User: The target is an HPt domain-containing protein from an unclassified Candidatus Omnitrophota bacterium, and the binder is a 64-residue minibinder.

Target sequence: MENKKLLVDLAQNSSSLHITPQIYLRILQKAIDQTSQDIKDMESALPISDYPKVQTITHKLIGDYENLRITMLSSLARQMNVMVKAQQDTEKIVLLLNDFVTYFEQLRQFVAKSKTT

Starting binder sequence: MSLKEEIDKLVKELKELIKKIDNPEEKNLLKEIINRIFEYRATGKESLEIFINLFKLILRLFQN

Folding the sequences together gives this model.
């Protein structure tokens, strides 16, 4: 199985940061909003080989999601960052971005459902 | 320098950011986070490092 399911432990993540789940979700929502634009920027940058832009964005995303304890996203951002620094195979970077988007959309849905509770 | 001094610097930066934010819900969120640091200040070095990293993230997310 490819493990395309994102698992978010809200209680664990917020407790490890010493904040309430409600505070954690509000911070996470702000990060999600910026990540939506970051994804669009990377999708525009990769076809024209603007690797410095992708490197800057992926470096930011690593920090954002490590701090928020969303390790699947930070791990994928790190893999993209390593490949773009090495100026490696754009096609592989695009595949990693597609995986990132898949998990990111699950995160968006998780947060949206958490707000309705 | 010290973790206490770094936290004090970040709290000052966060308070300055709060003055620039127009959204009252975002202002209240940031004020709540500052209050949490004062509640946990006596916990240990590892807890203080968590708040330092959290504050740096918040500064990045809420700056224009």
């Amino acid at each position: 199985m490819e493990n395309k399911k994102l698992l978010v432990d809200l209680a664990q993540n917020s407790s490890s940061l010493h904040i309430t789940p409600q505070i954690y979700l509000r911070i996470l929502q702000k990060a999600i909003d910026q990540t939506s634009q970051d994804i669009k920027d990377m999708e525009s940058a990769l076809p024209i080989s603007d690797y410095p832009k992708v490197q800057t964005i992926t470096h930011k995303l690593i920090g954002d999601y490590e701090n928020l304890r969303i390790t699947m996203l930070s791990s994928l951002a790190r893999q993209m960052n390593v490949m773009v620094k090495a100026q490696q195979d754009t096609e592989k970077i695009v595949l990693l971005l597609n995986d990132f988007v898949t998990y990111f959309e699950q995160l968006r849905q998780f947060v949206a459902k958490s707000k309705t509770t | 320098m010290s973790l206490k001094e770094e936290i004090d610097k970040l709290v000052k930066e966060l308070k300055e950011l709060i003055k620039k934010i127009d959204n009252p819900e975002e202002k209240n969120l940031l004020k709540e986070i500052i209050n949490r640091i004062f509640e946990y200040r006596a916990t240990g070095k590892e807890s203080l490092e968590i708040f330092i990293n959290l504050f740096k993230l918040i500064l990045r997310l809420f700056q224009n």

Everything we discuss here, structures and binding outcomes alike, is computed; nothing has been measured.

Take the mutant with p.Glu25Lys, p.Glu32Pro and p.Arg60Met. Is it something I'd regret ordering, binding-wise?

Model: Probably; predicted binding gets much worse. In the parent, which is the starting design for now, Glu25 and Glu32 sit on the binder's helix 2. Glu25 hydrogen-bonds through its backbone to the target's Arg26, and Glu32 packs against the target's Ile23. Arg60, on helix 3, forms a salt bridge with the target's Asp64. The model finds no reliable placement for the mutant, so its new contacts can't be read. Proline inside a helix is a likely source of trouble, but the three mutations aren't separated. The parent stays.

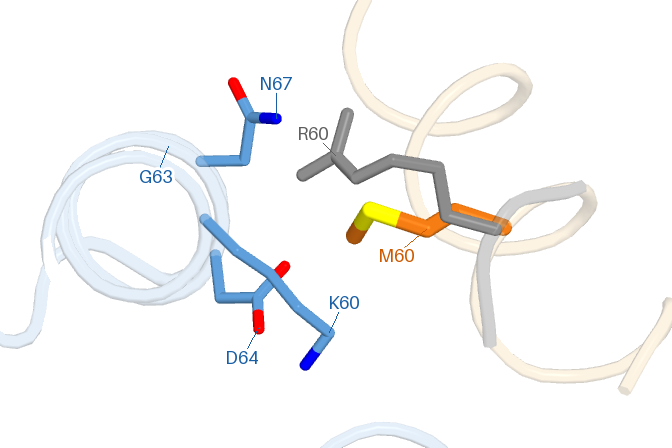
Close-up of p.Arg60Met, with the old side chain in gray, the new one in orange and the target's Lys60, Gly63, Asp64 and Asn67 in blue. In every panel, a dashed line is a polar contact in that particular model; a bond that most other predictions lack is treated as absent in the text.

User: Next, p.Leu29Phe on helix 2 with p.Arg60Phe and p.Phe62Met on helix 3. Would ordering that give me a better binder than I have now?

Model: No, a much worse binder, by prediction. The parent's Leu29 packs on the target's Ile23 and Arg26, Arg60 pairs with Asp64, and Phe62 lies against Lys30. Again the mutant has no dependable pose, so I can't say what the new side chains touch. A plausible contributor is that phenylalanine has no charge to offer Asp64. The parent is unchanged.

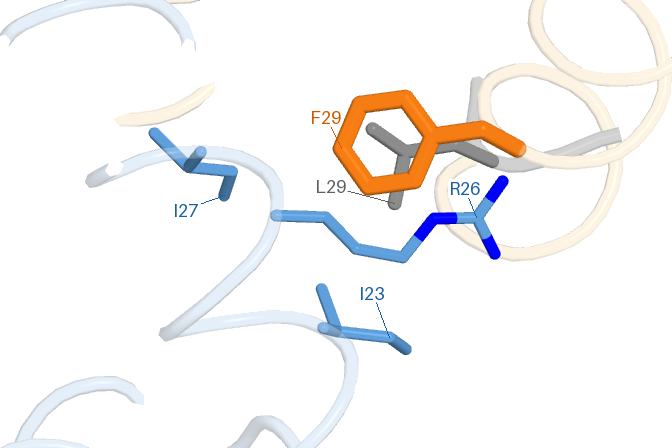
Close-up of p.Leu29Phe beside the target's Ile23, Arg26 and Ile27.

User: Now two helix 3 positions: p.Ile50Glu and p.Leu61Phe. Harmful or helpful?

Model: Harmful, apparently: the mutant is predicted to bind worse. Ile50 packs on the target's Leu17 in the parent; Glu50 gives that up for a salt bridge with the target's Arg69. Leu61 packs on Lys30, Ala31 and Gln34, and its backbone hydrogen-bonds to Gln34. Phe61 keeps all of that and also reaches Ile27, Asp64 and Leu68. Elsewhere, the binder's Glu32 loses its packing on Ile23. The wider reach of Phe61 evidently doesn't rescue the mutant, perhaps because a charged residue suits the greasy spot at Leu17 poorly. We keep the parent.

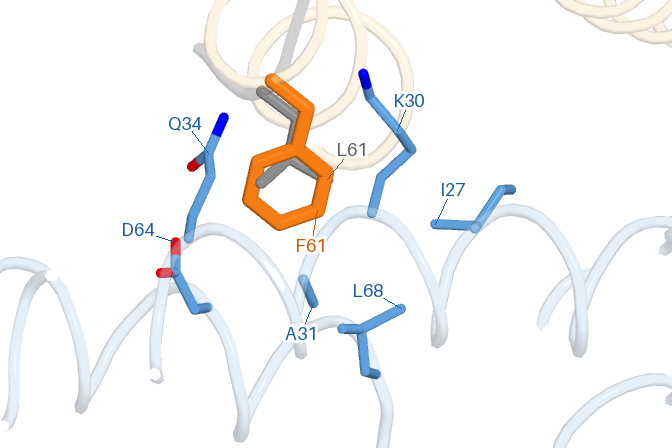
Close-up of p.Leu61Phe with the target's Ile27, Lys30, Ala31, Gln34, Asp64 and Leu68.

User: What about p.Arg60His with p.Phe62Asp? Does that variant represent an improvement in binding to the target?

Model: No, a large regression in the predictions. These mutations replace the parent's salt bridge to the target's Asp64 and its aromatic packing on the target's Lys30. The mutant's pose isn't trustworthy, so whether Asp62 could pair with Lys30 instead is unknown. Histidine is often uncharged, which may make it a less dependable partner for Asp64 than arginine. Neither mutation is carried forward.

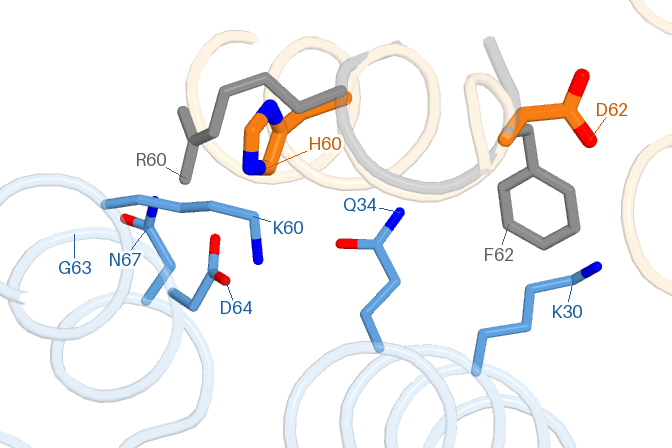
Close-up of p.Arg60His and p.Phe62Asp near the target's Lys30, Gln34, Lys60, Gly63, Asp64 and Asn67.

User: Briefly: p.Glu32Pro plus p.Leu61Ala, and binding?

Model: Impairs it badly, the model expects. Glu32 packs on the target's Ile23 in the parent, while Leu61 covers Lys30, Ala31 and Gln34 and holds Gln34 through its backbone. No believable arrangement emerges for the mutant. Alanine is much smaller than leucine and would probably cover less of that patch, while proline may disturb helix 2; the predictions can't apportion the damage. The parent remains the starting design.

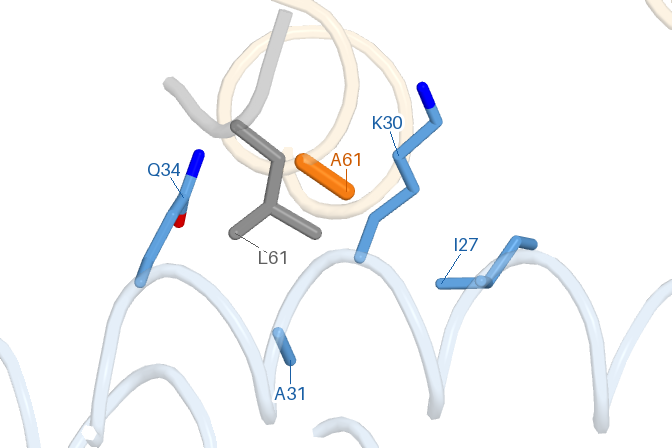
Close-up of p.Leu61Ala facing the target's Ile27, Lys30, Ala31 and Gln34.

User: Staying on helix 2, consider p.Asn28Glu and p.Glu32Leu. For binding to the target, is that variant an upgrade or a downgrade?

Model: An upgrade, as predicted. The contacts don't make the reason obvious. Asn28 has no lasting contact with the target, and neither does Glu28. Glu32 packs on the target's Ile23, whereas Leu32 only grazes Ile23 and Arg26. One possibility is that an uncharged, greasy side chain is simply more at home beside Ile23. Both mutations are carried forward, so the parent now has Glu28 and Leu32.

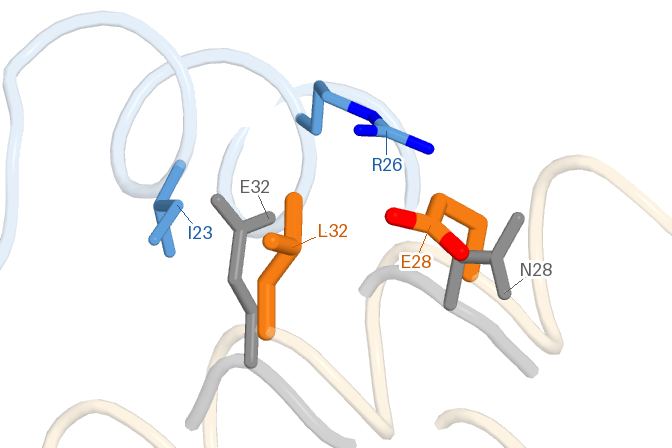
Close-up of p.Asn28Glu and p.Glu32Leu with the target's Ile23 and Arg26.

User: On that new parent, is p.Leu29Thr with p.Arg60Lys something I'd regret ordering, binding-wise?

Model: Probably; binding is predicted to get worse. Leu29 packs on the target's Ile23 and Arg26; Thr29 leaves Ile23 but gains a hydrogen bond to Arg26 while still packing on it. The binder's Arg60 pairs with Asp64 despite lying close to the target's own Lys60, a like charge. Its lysine replacement keeps the salt bridge. Leu32 now packs on Ile23 and Ser47 on His18, so the contacts don't account for the decline. The parent keeps Leu29 and Arg60.

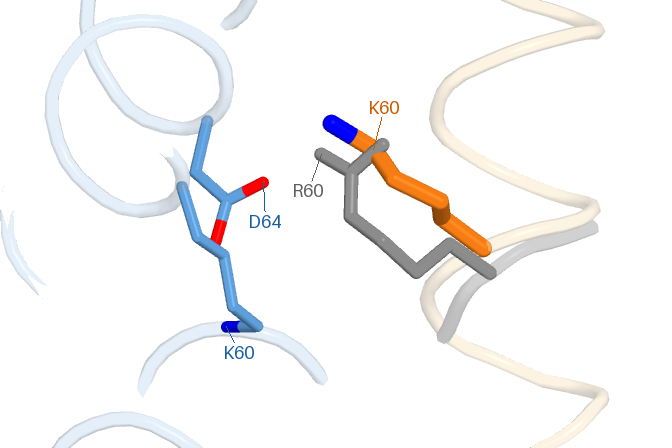
Close-up of p.Arg60Lys with the target's Lys60 and Asp64.

User: Would p.Tyr40Lys on helix 2 and p.Ile50Met on helix 3 give me a better binder than I have now?

Model: No, a worse binder, according to the model. Both replacements hold their predecessors' places: Lys40 packs on the target's His18 as Tyr40 does, and Met50 packs on Leu17 and His18 as Ile50 does. The one listed loss is the binder's Leu54 coming away from Ile19. Lysine's positive charge may be less welcome beside His18 than neutral tyrosine, but that is tentative, since the two mutations came together. The parent stands.

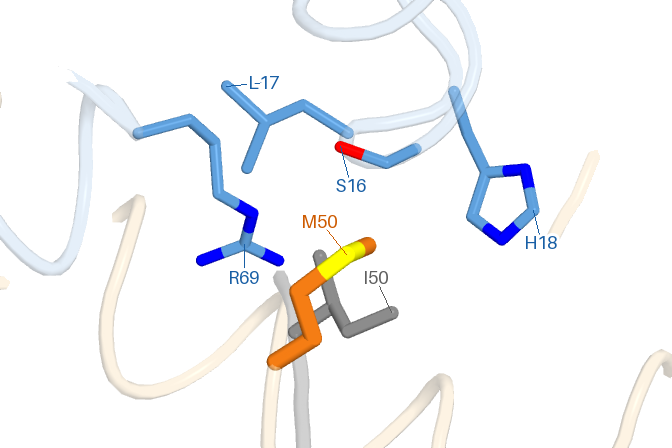
Close-up of p.Ile50Met with the target's Ser16, Leu17, His18 and Arg69.

User: Is p.Arg36His, on helix 2, together with p.Phe62Arg, on helix 3, harmful or helpful?

Model: Harmful, apparently, and by a wide margin in the predictions. Arg36's side chain hydrogen-bonds to the backbone of the target's His18; His36 packs on Ile19 instead. Phe62 packs on Lys30, but Arg62 finds no stable contact, perhaps because two positive charges repel. The binder's Leu29 moves from Ile23 to Ile27 and Leu54 gains Leu17, while Glu25 loses its backbone bond to Arg26 and Ile33 its packing on Ile23. Neither mutation is kept.

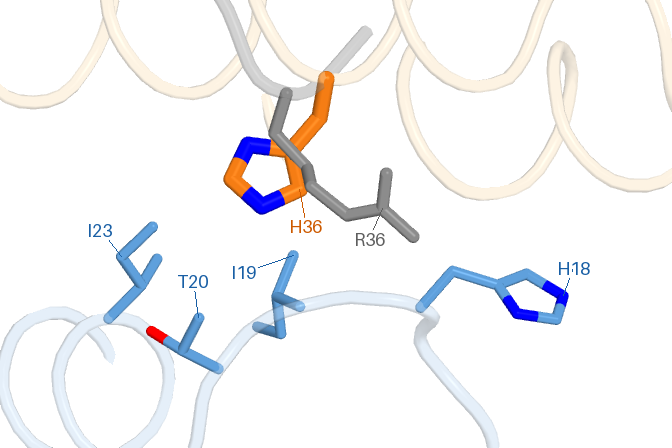
Close-up of p.Arg36His with the target's His18, Ile19, Thr20 and Ile23.

User: Try p.Leu29Thr again, this time with p.Leu57Trp and p.Phe62Tyr on helix 3. Does this variant represent an improvement in binding to the target?

Model: Yes, a predicted improvement. Leu57 packs on the target's Asp64 and Leu68; Trp57 keeps both, adds Ile27 and Asn67, and hydrogen-bonds to Asp64. Tyr62 stays on Lys30, as Phe62 did. Thr29 again trades Ile23 for a hydrogen bond to Arg26. Around them, Glu25 swaps its backbone bond for a salt bridge and packing on Arg26, and Leu32 packs on Ile23, while Ile33 loses Ile27 and Ile50 loses Leu17. Tryptophan's large aromatic surface is a likely help, though the credit can't be divided. All three mutations join the parent.

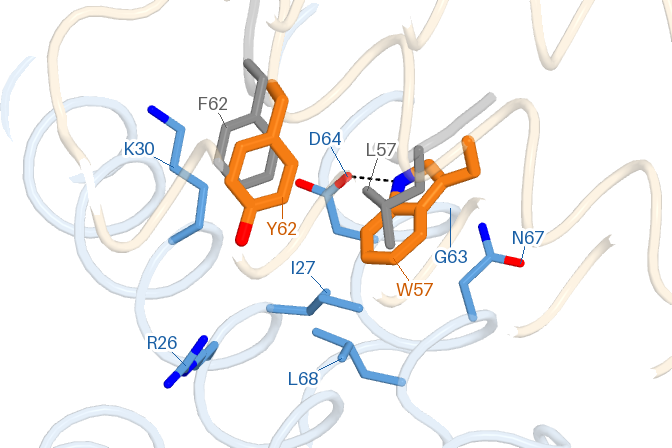
Close-up of p.Leu57Trp and p.Phe62Tyr with the target's Arg26, Ile27, Lys30, Gly63, Asp64, Asn67 and Leu68.

User: Briefly: p.Ile33Ala, p.Trp57Phe and p.Leu61Asn, and binding?

Model: Impairs it severely, by prediction. In the parent, helix 2's Ile33 packs on the target's Ile23, Trp57 makes the contacts just described, and Leu61 packs on Lys30 and Ala31 with its backbone bonded to Gln34. The model can't place the mutant with any assurance. Each mutation gives up either size or greasy character, which may be too much to lose at once, but no single one can be blamed. The parent is retained.

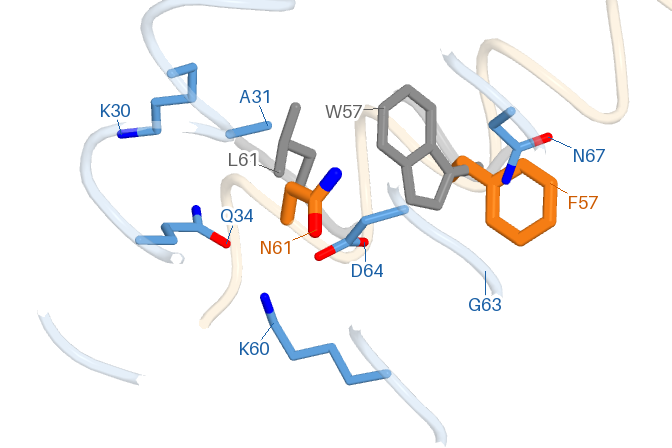
Close-up of p.Trp57Phe and p.Leu61Asn, laid onto the parent's pose, with the target's Lys30, Ala31, Gln34, Lys60, Gly63, Asp64 and Asn67.

User: Two on helix 2: p.Glu26Asp and p.Arg36Leu. For binding to the target, is that an upgrade or a downgrade?

Model: Neither; the model sees a sideways move. Asp26 keeps Glu26's salt bridge with the target's Lys30 but not its packing there. Leu36 drops Arg36's hydrogen bond to the backbone of His18 and its packing on that residue, and packs on Ile19 instead. The binder's Tyr40 picks up a hydrogen bond to His18's backbone, so gains and losses may roughly cancel. With no advantage shown, the parent keeps Glu26 and Arg36.

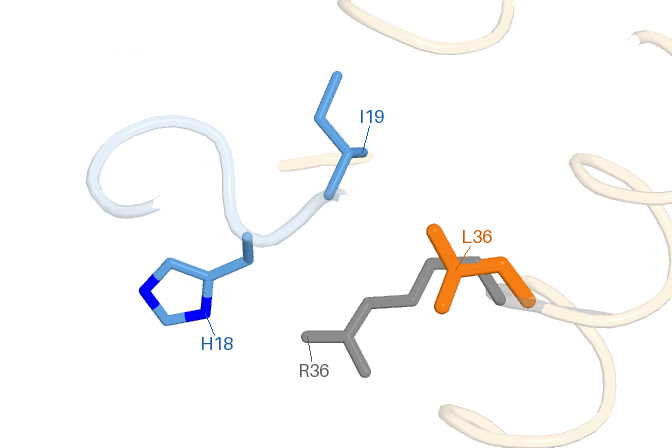
Close-up of p.Arg36Leu with the target's His18 and Ile19.

User: Is p.Arg36Gln, with p.Ile58Leu on helix 3, something I'd regret ordering, binding-wise?

Model: No, it improves predicted binding, though the contacts don't show why. Gln36 loses the hydrogen bond to His18's backbone and only skims the target's His18, Ile19, Thr20 and Ile23. Leu58 packs on Ile27 just as Ile58 does. The binder's Leu54 even lets go of Leu17 and Asn67. What the result does suggest is that arginine's charge isn't essential at position 36. Gln36 and Leu58 enter the parent.

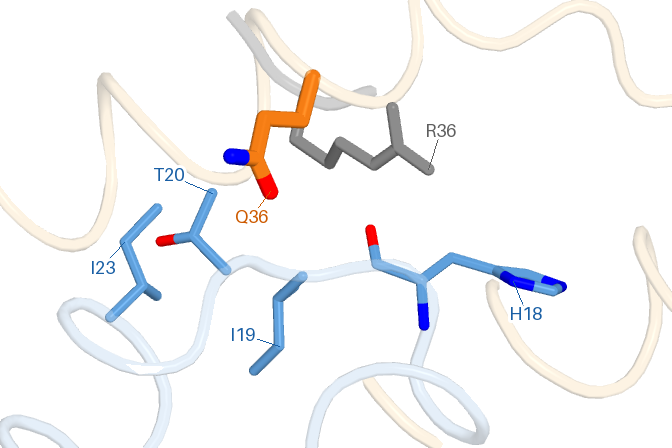
Close-up of p.Arg36Gln with the target's His18, Ile19, Thr20 and Ile23.

User: Would p.Glu28Ile and p.Trp57Ala give me a better binder than I have now?

Model: No, a much worse binder, the predictions say. In this parent Glu28 forms a salt bridge with the target's Arg26; Ile28 merely brushes it. Trp57 packs on Ile27, Asp64, Asn67 and Leu68 and hydrogen-bonds to Asp64, whereas Ala57 retains only Asn67. Glu26 and Leu61 stop packing on Lys30, and Tyr62 leaves Ile27. Ile33 gains Ile27, and Gln36 gains a hydrogen bond to Thr20's backbone. Losing a large aromatic and a charge partner together plausibly outweighs those gains. The parent holds.

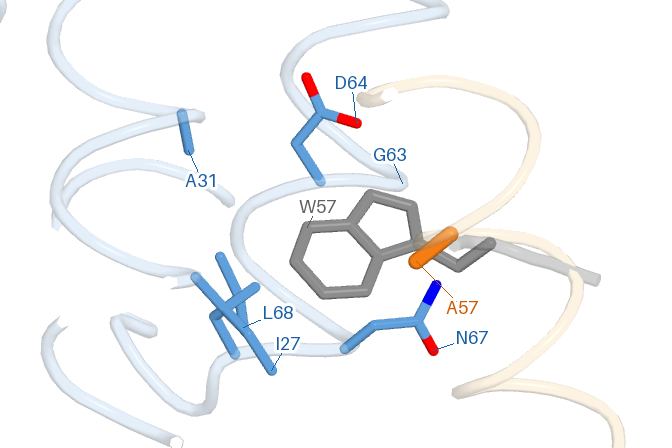
Close-up of p.Trp57Ala with the target's Ile27, Ala31, Gly63, Asp64, Asn67 and Leu68.

User: Is p.Ile33Val on helix 2, with p.Gln63Gly in the loop near the chain's end, harmful or helpful?

Model: Helpful, apparently, in the model's view, but the contacts leave it unexplained. Ile33 packs on the target's Ile19 and Ile23; the slightly smaller Val33 touches Ile23 and Ile27 only lightly. Position 63 has no lasting contact with either residue, and Tyr62 loses its packing on Ile27. Valine at least keeps the position greasy. Both mutations go into the parent.

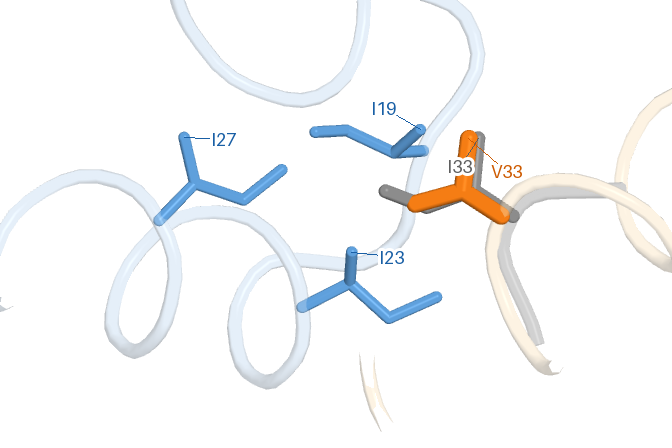
Close-up of p.Ile33Val with the target's Ile19, Ile23 and Ile27.

User: Does the variant with p.Glu26Asp and p.Tyr40Asn, both on helix 2, represent an improvement in binding to the target?

Model: No; predicted binding is neither better nor worse. Asp26 both packs on the target's Lys30 and keeps the salt bridge, as expected of a residue with the same charge. Asn40 still packs on His18, as Tyr40 does. The binder's Glu25 loses its packing and salt bridge with Arg26, yet the overall prediction hardly moves. The parent is kept as it is.

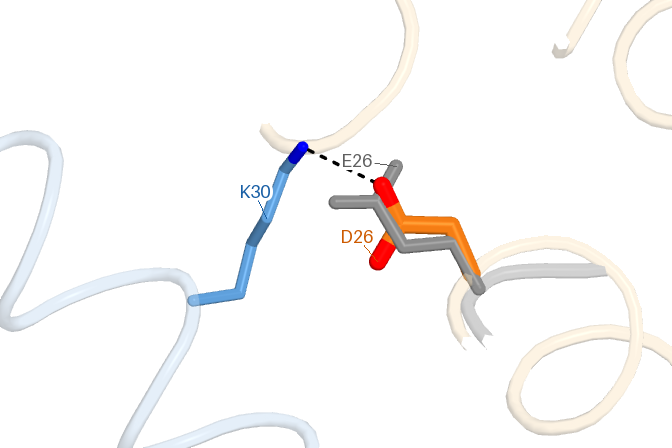
Close-up of p.Glu26Asp with the target's Lys30.

User: Briefly: p.Tyr40His, p.Ile50Val and p.Leu61Met, and binding?

Model: Impairs it, the model predicts. His40 packs on the target's His18 and adds a hydrogen bond to it. Met61 preserves Leu61's packing on Lys30 and Ala31 and the backbone bond to Gln34. The visible loss is at position 50: Ile50 packs on Leu17 and His18, while Val50 holds neither. Valine's smaller size may be the reason, though the three mutations weren't tested apart. The parent doesn't change.

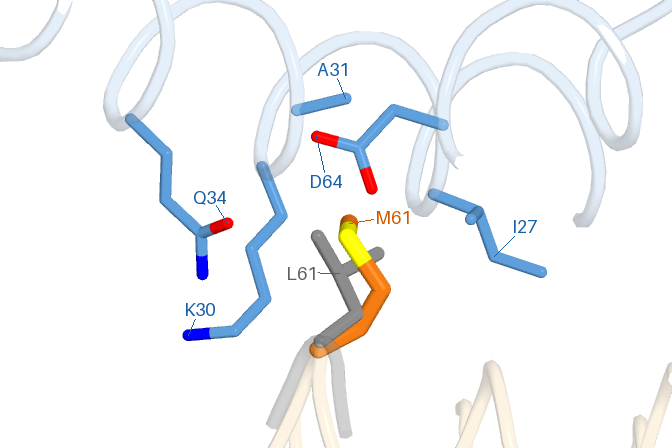
Close-up of p.Leu61Met with the target's Ile27, Lys30, Ala31, Gln34 and Asp64.

User: And p.Glu28Asp on helix 2 with p.Ile50Asn on helix 3: for binding to the target, an upgrade or a downgrade?

Model: A downgrade, by prediction. Asp28 maintains the salt bridge with the target's Arg26, but Asn50 loses Ile50's packing on Leu17 and His18. Leu58 also drops Ile27. In return, Val33 packs on Ile19 and Gln36 hydrogen-bonds to Thr20's backbone. A polar side chain is probably a poor match for the greasy contact at Leu17. Both mutations are left out.

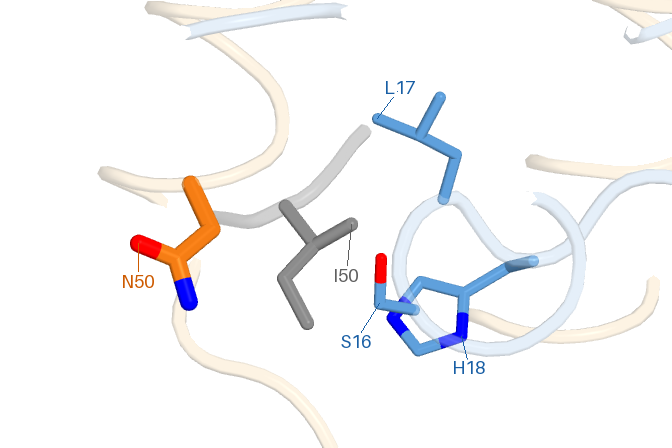
Close-up of p.Ile50Asn with the target's Ser16, Leu17 and His18.

User: So which design comes out on top, and what does this target want from a binder?

Model: The best is the parent that took in p.Ile33Val and p.Gln63Gly. It is predicted to bind far better than the starting design, and its modelled interface is confident.

Final binder sequence: MSLKEEIDKLVKELKELIKKIDNPEEKETLKLVINQIFEYRATGKESLEIFINLFKWLLRLYGN

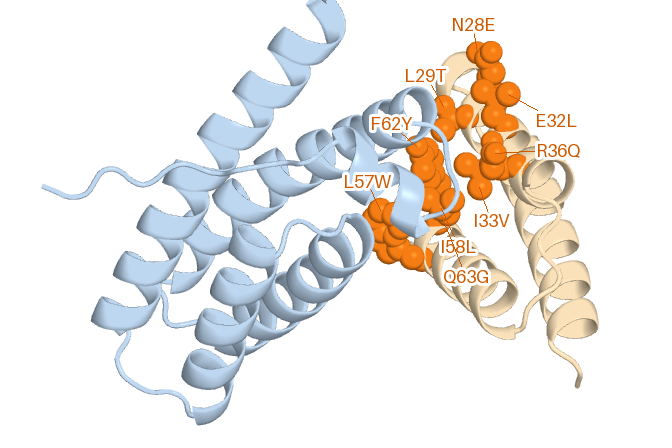
The whole final complex, with the target in pale blue, the binder in pale orange and the side chains that differ from the start as orange spheres.

The predictions favor a greasy and aromatic core on helix 3, flanked by charge pairs. At position 57, a large aromatic that can also hydrogen-bond looks best: Trp57 spans the target's Ile27, Asp64, Asn67 and Leu68, and both mutants that shrank it fared much worse. Position 62 favors an aromatic against Lys30; Met, Asp and Arg all appeared in much worse mutants. Keep Leu61 and Ile50. Every substitution tried at either came with weaker predicted binding, even when the contacts survived, as with Met at both positions.

For charge, keep Arg60 facing Asp64. All its replacements sat in losing mutants, although lysine kept the salt bridge. On helix 2, an acid at 26 suits Lys30, and one at 28 can pair with Arg26; aspartate preserves both pairings. Glu25 also pairs with Arg26 in the final model.

Other helix 2 positions are more forgiving. Leu32 and Val33 offer greasy surface near Ile23. Position 36 tolerates Gln or Leu, and 40 tolerates Asn in place of Tyr. Thr29 appeared in both a losing and a winning mutant, so its own effect is open.

Avoid proline at 32, small residues at 57, and charged or polar ones at 50. Most of these mutations were tested in company, so treat each rule as a lean, not a proof. And don't judge by contact lists alone: several predicted gains came with fewer visible contacts.